Design review of an antibody Fv against a bacterial IrrE N-terminal-like domain-containing protein

Target sequence: MDLSKIIQETEKLGLIILFSIPDSYEEKGRLVPIRNRFIIIVNIELDDDEKIQVILHERAHFKSLDTENILSHVPTYQHRIENEAEKDRIRDFMSLIAHDYPIDDDFNYIKFMEKACIPSRYESFVKETAQDFYLGNEENEK

Starting Fv: VH: EVKLVESGGDLVKPGGSLKLSCAASGFDISDAYMSWVRQTPDKRLEWVATISDDGDDTYYPDSVKGRFTISRDNAKNTLYLQIDSLKSEDTAIYFCARVSQLSFISYWGQGTSVTVSS VL: DIVMTQSPATLSVTPGDRVSLSCRASQTVSRNLHWYQQKSHESPRLLIKFVSSLQSGIPSRFSGSGSGSDFTLSINSVEPEDVGVYYCQNEHSGRITFGGGTKLEIK

Structure prediction before any mutation:
């Protein structure tokens, strides 16, 4: 798991990553459209693990094209977009781990949630996602 | 090799108490959620307790809540079940179990027999 | 709480028979449906995970299928060592429930 690798992958998608202090003290990062590009602004004071999670989170917003203005100003739709982006971040991070360390019987998804800074409301989703990767490994071993 | 060995089962009278132990080897229980599952004389299996890897969370079905207490000593690699106010329906073989967080029971112990008879 | 109902309670068969054991949930469950085998005087052992994923070391004559609330454990050609009790198990929100078991015996 390497911050520089995540930066390189994200830049290949056409995104620009800028490390800075966001407008809000508690804001960890955001996706901002500028001209014909998108910029992920990441709080420079985060540790590397949190920086990775922020980049993956904002990259998920870009992939889903949820920067369209028509629905982005509706509070309920905004919560739905954020929820789907968080789920995509969870899948991406778990995929990175699973390539190096296959998810097995002993996988501790609670510790994974801690390291990935995942809110407890996503516990069911994390468990189901881990099950998906686990079953994929079982299929490959055949 | 993963091994779970229960002990402490006995013949007791209703209203009594027992403490069951489960010695784990081949893995560190601090990495795992652990459970107790009992098998009644009619061969039915009933889950009775689960404890989180750090011990902060415990779970019980309504049938035993308030009477059963699961605990762990991670330094001794040992799981415990305290059974109070024993009833005749608590007669069973009690299995220690390692539960995968992915929802299945990966390993079962040998079982220890508890008989409650008046 | 989810109730798991297994049928039949007892199944008497001849070696070589193809058999199917039923497990029905009181509500839709996802893939958190697992099967265990308990031979006489032994602890249960895991046979099948997540409806259909065969546990390592389990003979290929065992298979699982189903979805929603109806699940089946199949044994393609029963062997004498398959005698025992078979349990389905579900987990939902940290709560574990078992079916009542199906006893498989040889005629």
């Amino acid at each position: 798991m390497d911050l520089s690798k995540i930066i390189q992958e994200t830049e290949k998608l056409g995104l620009i990553i800028l490390f800075s202090i966001p407008d809000s003290y508690e804001e960890k990062g955001r996706l901002v459209p500028i001209r014909n590009r998108f910029i992920i602004i990441v709080n420079i004071e985060l540790d590397d693990d949190e920086k990775i999670q922020v980049i993956l989170h904002e990259r998920a917003h870009f992939k889903s094209l949820d920067t369209e203005n028509i629905l982005s100003h509706v509070p309920t739709y905004q919560h739905r977009i954020e929820n789907e982006a968080e789920k995509d971040r969870i899948r991406d991070f778990m995929s990175l781990i699973a390539h190096d360390y296959p998810i097995d019987d002993d996988f501790n998804y609670i510790k994974f949630m801690e390291k990935a800074c995942i809110p407890s409301r996503y516990e069911s989703f994390v468990k189901e996602t881990a099950q998906d990767f686990y079953l994929g490994n079982e299929e490959n071993e055949k | 090799e993963v091994k779970l060995v229960e002990s402490g089962g006995d013949l007791v009278k209703p209203g009594g108490s027992l403490k069951l132990s489960c010695a784990a080897s081949g893995f560190d229980i601090s990495d795992a959620y652990m459970s107790w599952v009992r098998q009644t004389p009619d061969k039915r299996l009933e889950w009775v307790a689960t404890i989180s890897d750090d011990g902060d969370d415990t779970y019980y079905p309504d049938s035993v809540k308030g009477r059963f207490t699961i605990s762990r000593d991670n330094a001794k690699n040992t799981l415990y079940l305290q059974i109070d106010s024993l009833k005749s329906e608590d007669t069973a073989i009690y299995f220690c179990a390692r539960v995968s967080q992915l929802s299945f029971i990966s390993y079962w112990g040998q079982g220890t027999s508890v008989t409650v008879s008046s | 709480d989810i109730v798991m109902t297994q049928s039949p309670a007892t199944l008497s068969v001849t070696p070589g028979d193809r058999v199917s054991l039923s497990c029905r949930a009181s509500q839709t469950v996802s893939r958190n449906l697992h099967w265990y085998q308990q031979k006489s005087h032994e602890s249960p052992r895991l046979l099948i995970k997540f409806v259909s994923s065969l546990q390592s070391g389990i003979p290929s004559r065992f298979s699982g299928s189903g979805s929603g609330s109806d699940f089946t454990l199949s044994i393609n050609s029963v062997e004498p060592e398959d005698v025992g009790v078979y349990y389905c198990q579900n987990e939902h929100s940290g709560r574990i429930t078992f079916g009542g078991g199906t006893k498989l015996e040889i005629k």

The site on this IrrE N-terminal-like domain-containing protein comprises an acidic loop, I103 to N108, the helical residues Y109 to K111, and a helical face running from K127 to E138. In the starting design, heavy-chain CDR-H3 spans the loop and the helical face, while the light chain lies against that face. Residues are numbered sequentially along each chain, without an antibody numbering scheme. All structures and binding changes described here are computational predictions, not observations.

The first candidate's light-chain R31E mutation is predicted to compromise affinity severely. In CDR-L1, R31 forms a salt bridge with target D132, hydrogen-bonds to target Q131 and the E128 backbone, and rests against Q131 and L135. Glutamate would bring a negative charge toward D132, so repulsion is a plausible cause, although the variant cannot be placed reliably on the target. The starting design remains the running best.

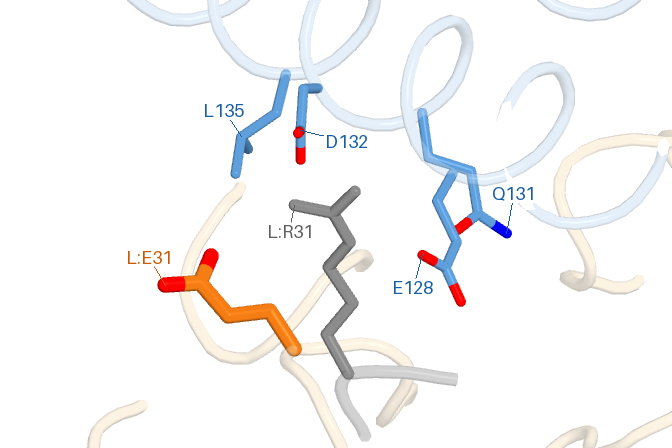
Light-chain R31E, with the old side chain in gray, the new one in orange, and target E128, Q131, D132 and L135 in blue. These views use one predicted model apiece and draw its polar contacts as dashes; the text goes by what most predictions agree on, which may be fewer bonds.

Heavy-chain R98K together with light-chain R31W is annotated as affinity-reducing in the prediction. R98, in CDR-H3, pairs with target D106, and lysine keeps its charge, whereas tryptophan cannot reproduce the light-chain salt bridge to target D132. Chemistry casts more suspicion on R31W, but there is no dependable pose and the two effects are not separated. Neither mutation is kept.

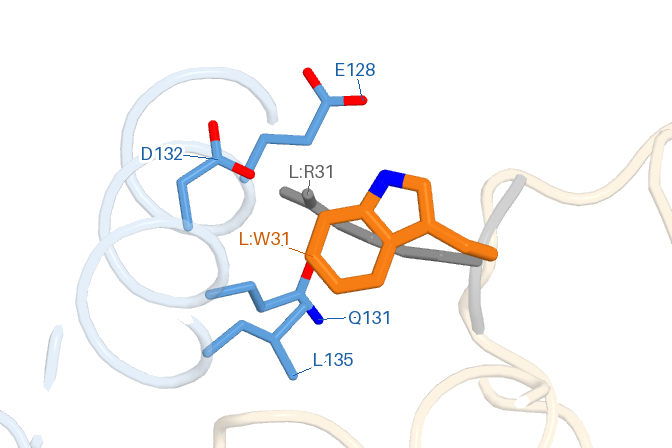
Light-chain R31W beside target E128, Q131, D132 and L135.

The modeled complex suggests that heavy-chain R98N, versus the running best, leaves binding about the same. Asparagine gives up the salt bridge to target D106 and finds no lasting partner. The Fv shifts, and heavy-chain Q101 trades its contacts with target N108 for hydrogen bonds to the backbone of D104 and D105. The bridge may be worth little, or the rearrangement may compensate for it. The mutation is not carried forward.

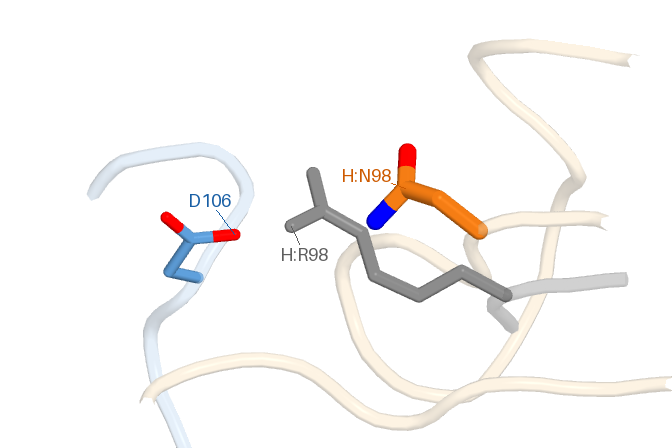
Heavy-chain R98N beside target D106.

Next come heavy-chain D31N and light-chain K49Y, and predicted binding worsens sharply. D31, in CDR-H1, only grazes target N108. K49 is a framework residue, yet it forms a salt bridge with target E138 and both hydrogen-bonds to and lies against target Y134. Losing that charge pair is the likelier cause, though the mutations are tested together and yield no trustworthy pose. Both are dropped.

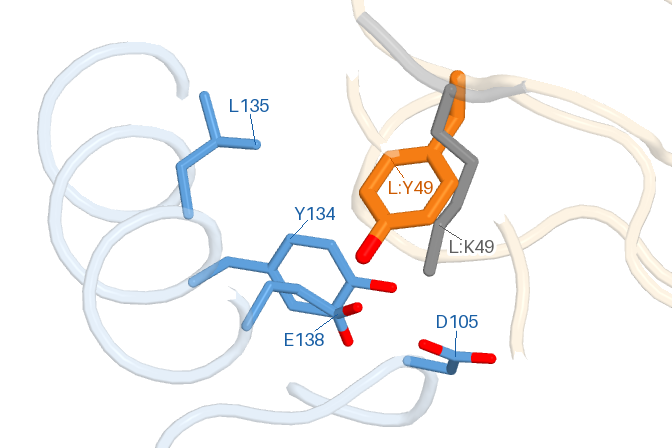
Light-chain K49Y, laid onto the earlier design's pose, with target D105, Y134, L135 and E138.

The heavy-chain Q101M and S106K mutations together boost predicted affinity. Q101, in CDR-H3, hydrogen-bonds to target N108 and the Y109 backbone. In a shifted pose, methionine instead settles among target I103, A130, Q131 and Y134, a largely nonpolar setting that suits its flexible side chain, and makes a backbone-to-backbone hydrogen bond with target D105. Heavy-chain L102 moves from target A130 to Y109. Meanwhile, K106 forms a salt bridge with target D105, which serine scarcely reaches. Either mutation or both could supply the gain, and the pair becomes the running best.

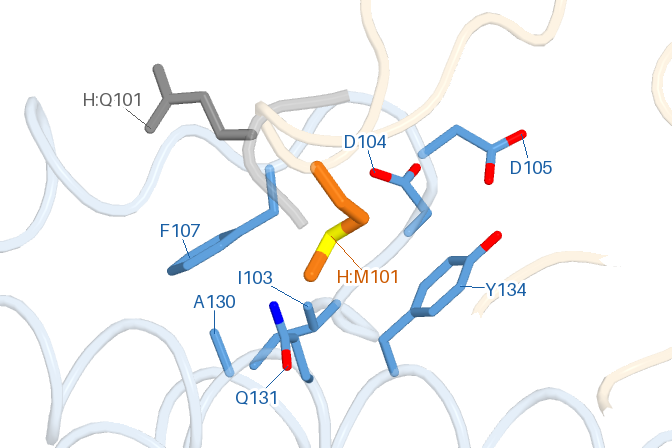
Heavy-chain Q101M among target I103, D104, D105, F107, A130, Q131 and Y134.

For light-chain N32D, the computed annotation is affinity-enhancing. This CDR-L1 asparagine hydrogen-bonds to target Q131. Aspartate, nearly identical in shape, keeps that bond and adds a salt bridge to target K127. The benefit probably comes from adding a complementary charge without disturbing the fit. N32D joins the running best.

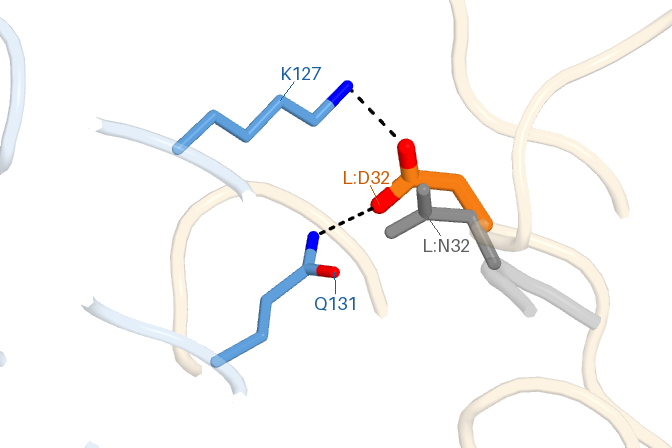
Light-chain N32D beside target K127 and Q131.

Modeling suggests that light-chain R31F greatly loosens binding relative to the running best. The arginine still engages target D132, Q131 and the E128 backbone, and phenylalanine offers neither its charge nor its side-chain hydrogen-bond donors. No reliable pose emerges. Since an uncharged replacement also fares badly, the loss of arginine's polar contacts explains this position more fully than repulsion alone. R31 stays.

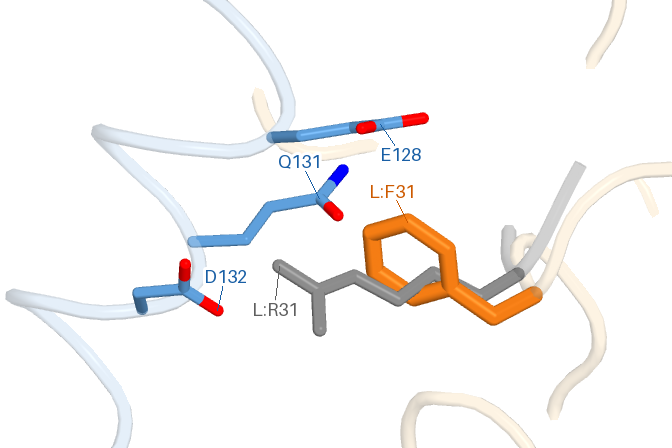
Light-chain R31F, laid onto the earlier design's pose, with target E128, Q131 and D132.

With heavy-chain D53F, predicted binding worsens by a wide margin. In the running best, this CDR-H2 aspartate forms a salt bridge with target K111. Phenylalanine makes no persistent contact with the target, and heavy-chain M101 exchanges its contact with target Q131 for one with F107. The likely cost is a lost charge pair with no packing by the ring to repay it. D53 is retained.

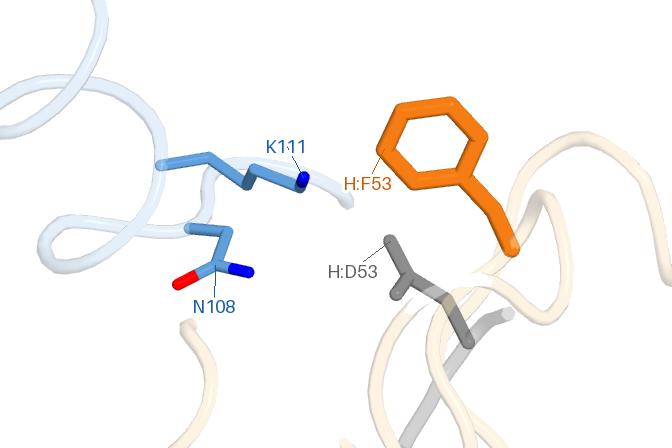
Heavy-chain D53F beside target N108 and K111.

The heavy-chain S100A mutation is predicted to boost affinity. Serine and alanine at this CDR-H3 position both sit against target D105. Serine's original hydrogen bond to the D105 backbone is already absent from the running best, so alanine may avoid the cost of burying an unpaired hydroxyl. Elsewhere, heavy-chain Y33 gains a hydrogen bond to target N108, and light-chain E91 loses its salt bridge to target K127. These contacts do not settle the cause. S100A is carried forward.

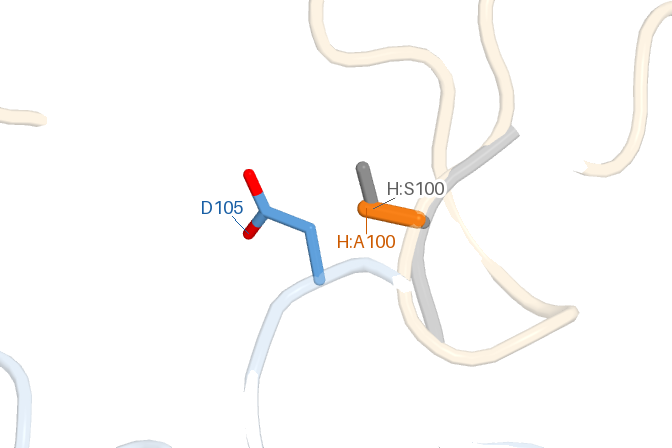
Heavy-chain S100A beside target D105.

The prediction marks heavy-chain K106I as affinity-reducing. Lysine lies along target D105 and pairs with its charge, while the shorter, uncharged isoleucine only brushes it. New contacts from light-chain S30 to target S124 and Q131 apparently do not make up the difference. Because heavy-chain M101 is present in both designs, this comparison suggests that the lysine contributes in its own right. The running best keeps K106.

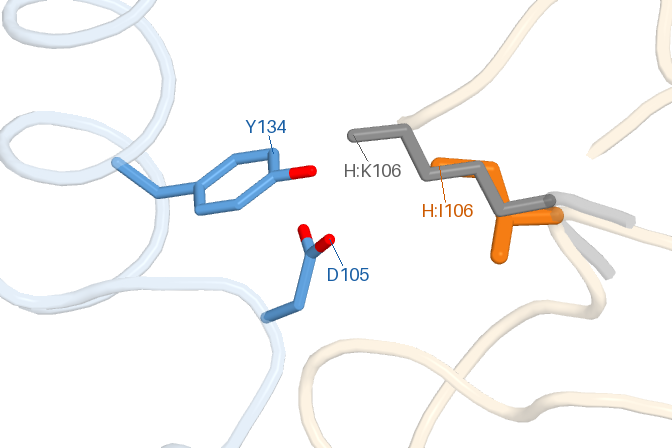
Heavy-chain K106I beside target D105 and Y134.

The modeled complex suggests that heavy-chain R98G does not appreciably change binding. Glycine removes the salt bridge to target D106, and no new contact replaces it. Taken with R98N, this implies that the bridge adds little, perhaps because the attraction only just repays the cost of pulling both charges away from water. The running best is unchanged.

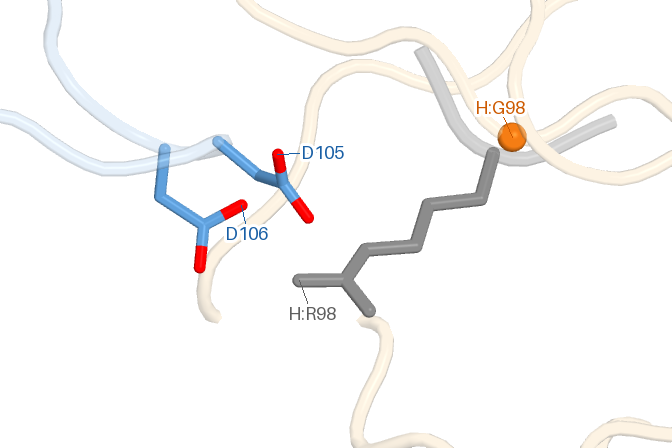
Heavy-chain R98G beside target D105 and D106.

The next candidate carries heavy-chain K106E, and computed binding worsens. The salt bridge to target D105 gives way to two negative charges in close proximity. Heavy-chain R98 also loses its bridge to target D106, which now lies near the like-charged heavy-chain D53. Both isoleucine and glutamate fall short of lysine, consistent with a preference for positive charge beside the acidic loop. The mutation is discarded.

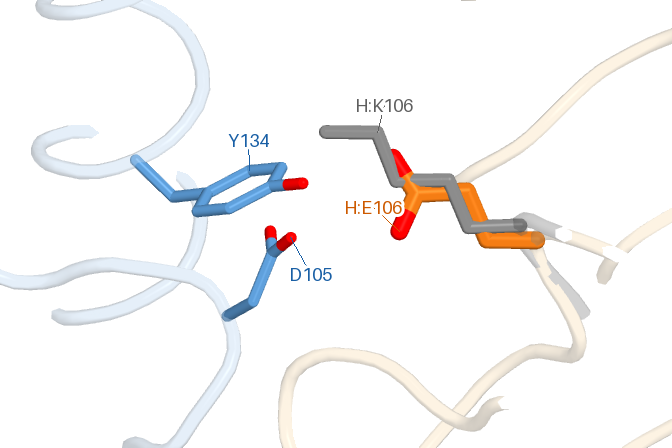
Heavy-chain K106E beside target D105 and Y134.

The heavy-chain L102Y mutation compromises predicted affinity. This CDR-H3 leucine fits against target N108, Y109 and I110. Tyrosine keeps the latter two contacts but loses N108, while light-chain E91 regains its salt bridge to target K127. The larger, flatter side chain may fit less well, though such modest contact changes explain the result only partly. L102 stays.

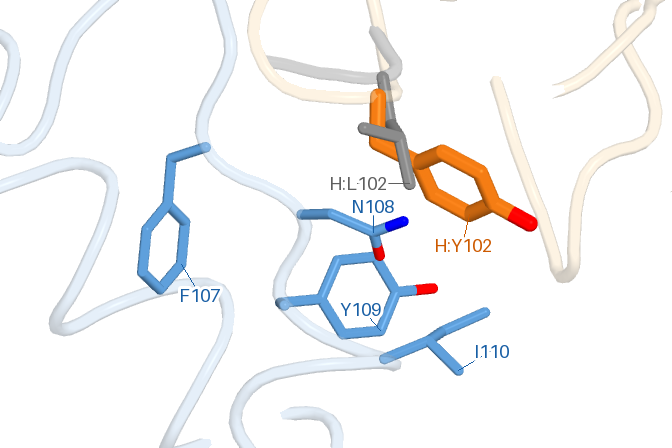
Heavy-chain L102Y beside target F107, N108, Y109 and I110.

In the model, light-chain F50V loosens binding substantially compared with the running best. The CDR-L2 phenylalanine covers target Q131, Y134 and L135, whereas valine reaches only Q131 and L135. The pose shifts, with heavy-chain M101 leaving target A130 and picking up D106, F107 and N108. The ring's contact with target Y134 therefore seems to help seat the Fv on the helical face. F50 is retained.

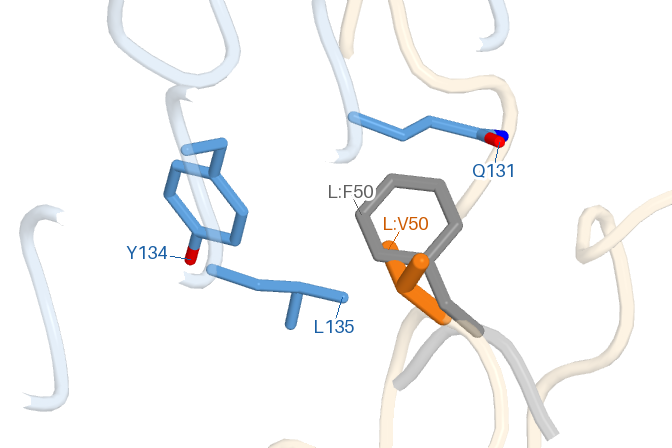
Light-chain F50V beside target Q131, Y134 and L135.

The best design overall carries heavy-chain S100A, Q101M and S106K with light-chain N32D. It is predicted to bind far better than the starting design, and confidence in its modeled interface is moderate.

Final Fv: VH: EVKLVESGGDLVKPGGSLKLSCAASGFDISDAYMSWVRQTPDKRLEWVATISDDGDDTYYPDSVKGRFTISRDNAKNTLYLQIDSLKSEDTAIYFCARVAMLSFIKYWGQGTSVTVSS VL: DIVMTQSPATLSVTPGDRVSLSCRASQTVSRDLHWYQQKSHESPRLLIKFVSSLQSGIPSRFSGSGSGSDFTLSINSVEPEDVGVYYCQNEHSGRITFGGGTKLEIK

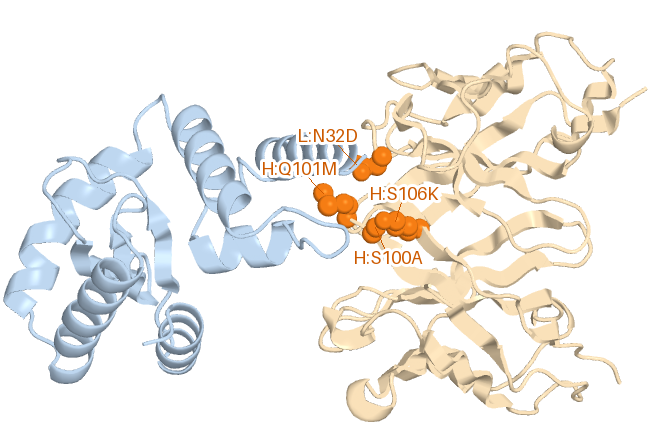
The whole final complex, with the target in pale blue, the Fv in pale orange, and side chains that differ from the start as orange spheres.

The predictions favor a binder with nonpolar packing around target Y134 and complementary charges nearby. That packing comes from an aromatic ring at light-chain 50 and a flexible methionine at heavy-chain 101, although the methionine's contribution is never isolated. On either side of the methionine, alanine is preferred to serine at heavy-chain 100, and leucine to tyrosine at heavy-chain 102. The favored charges are light-chain R31 against target D132, light-chain D32 against target K127, heavy-chain D53 against target K111, and heavy-chain K106 against target D105. Light-chain K49 against target E138 probably belongs with them, on the evidence of a double mutation.

The predictions argue against reversing the charges at light-chain 31 or heavy-chain 106, replacing the favored charged residues with aromatic or aliphatic ones, and shrinking light-chain F50. Heavy-chain 98 is more permissive: despite arginine's salt bridge, it accepts asparagine or glycine with little predicted change in binding.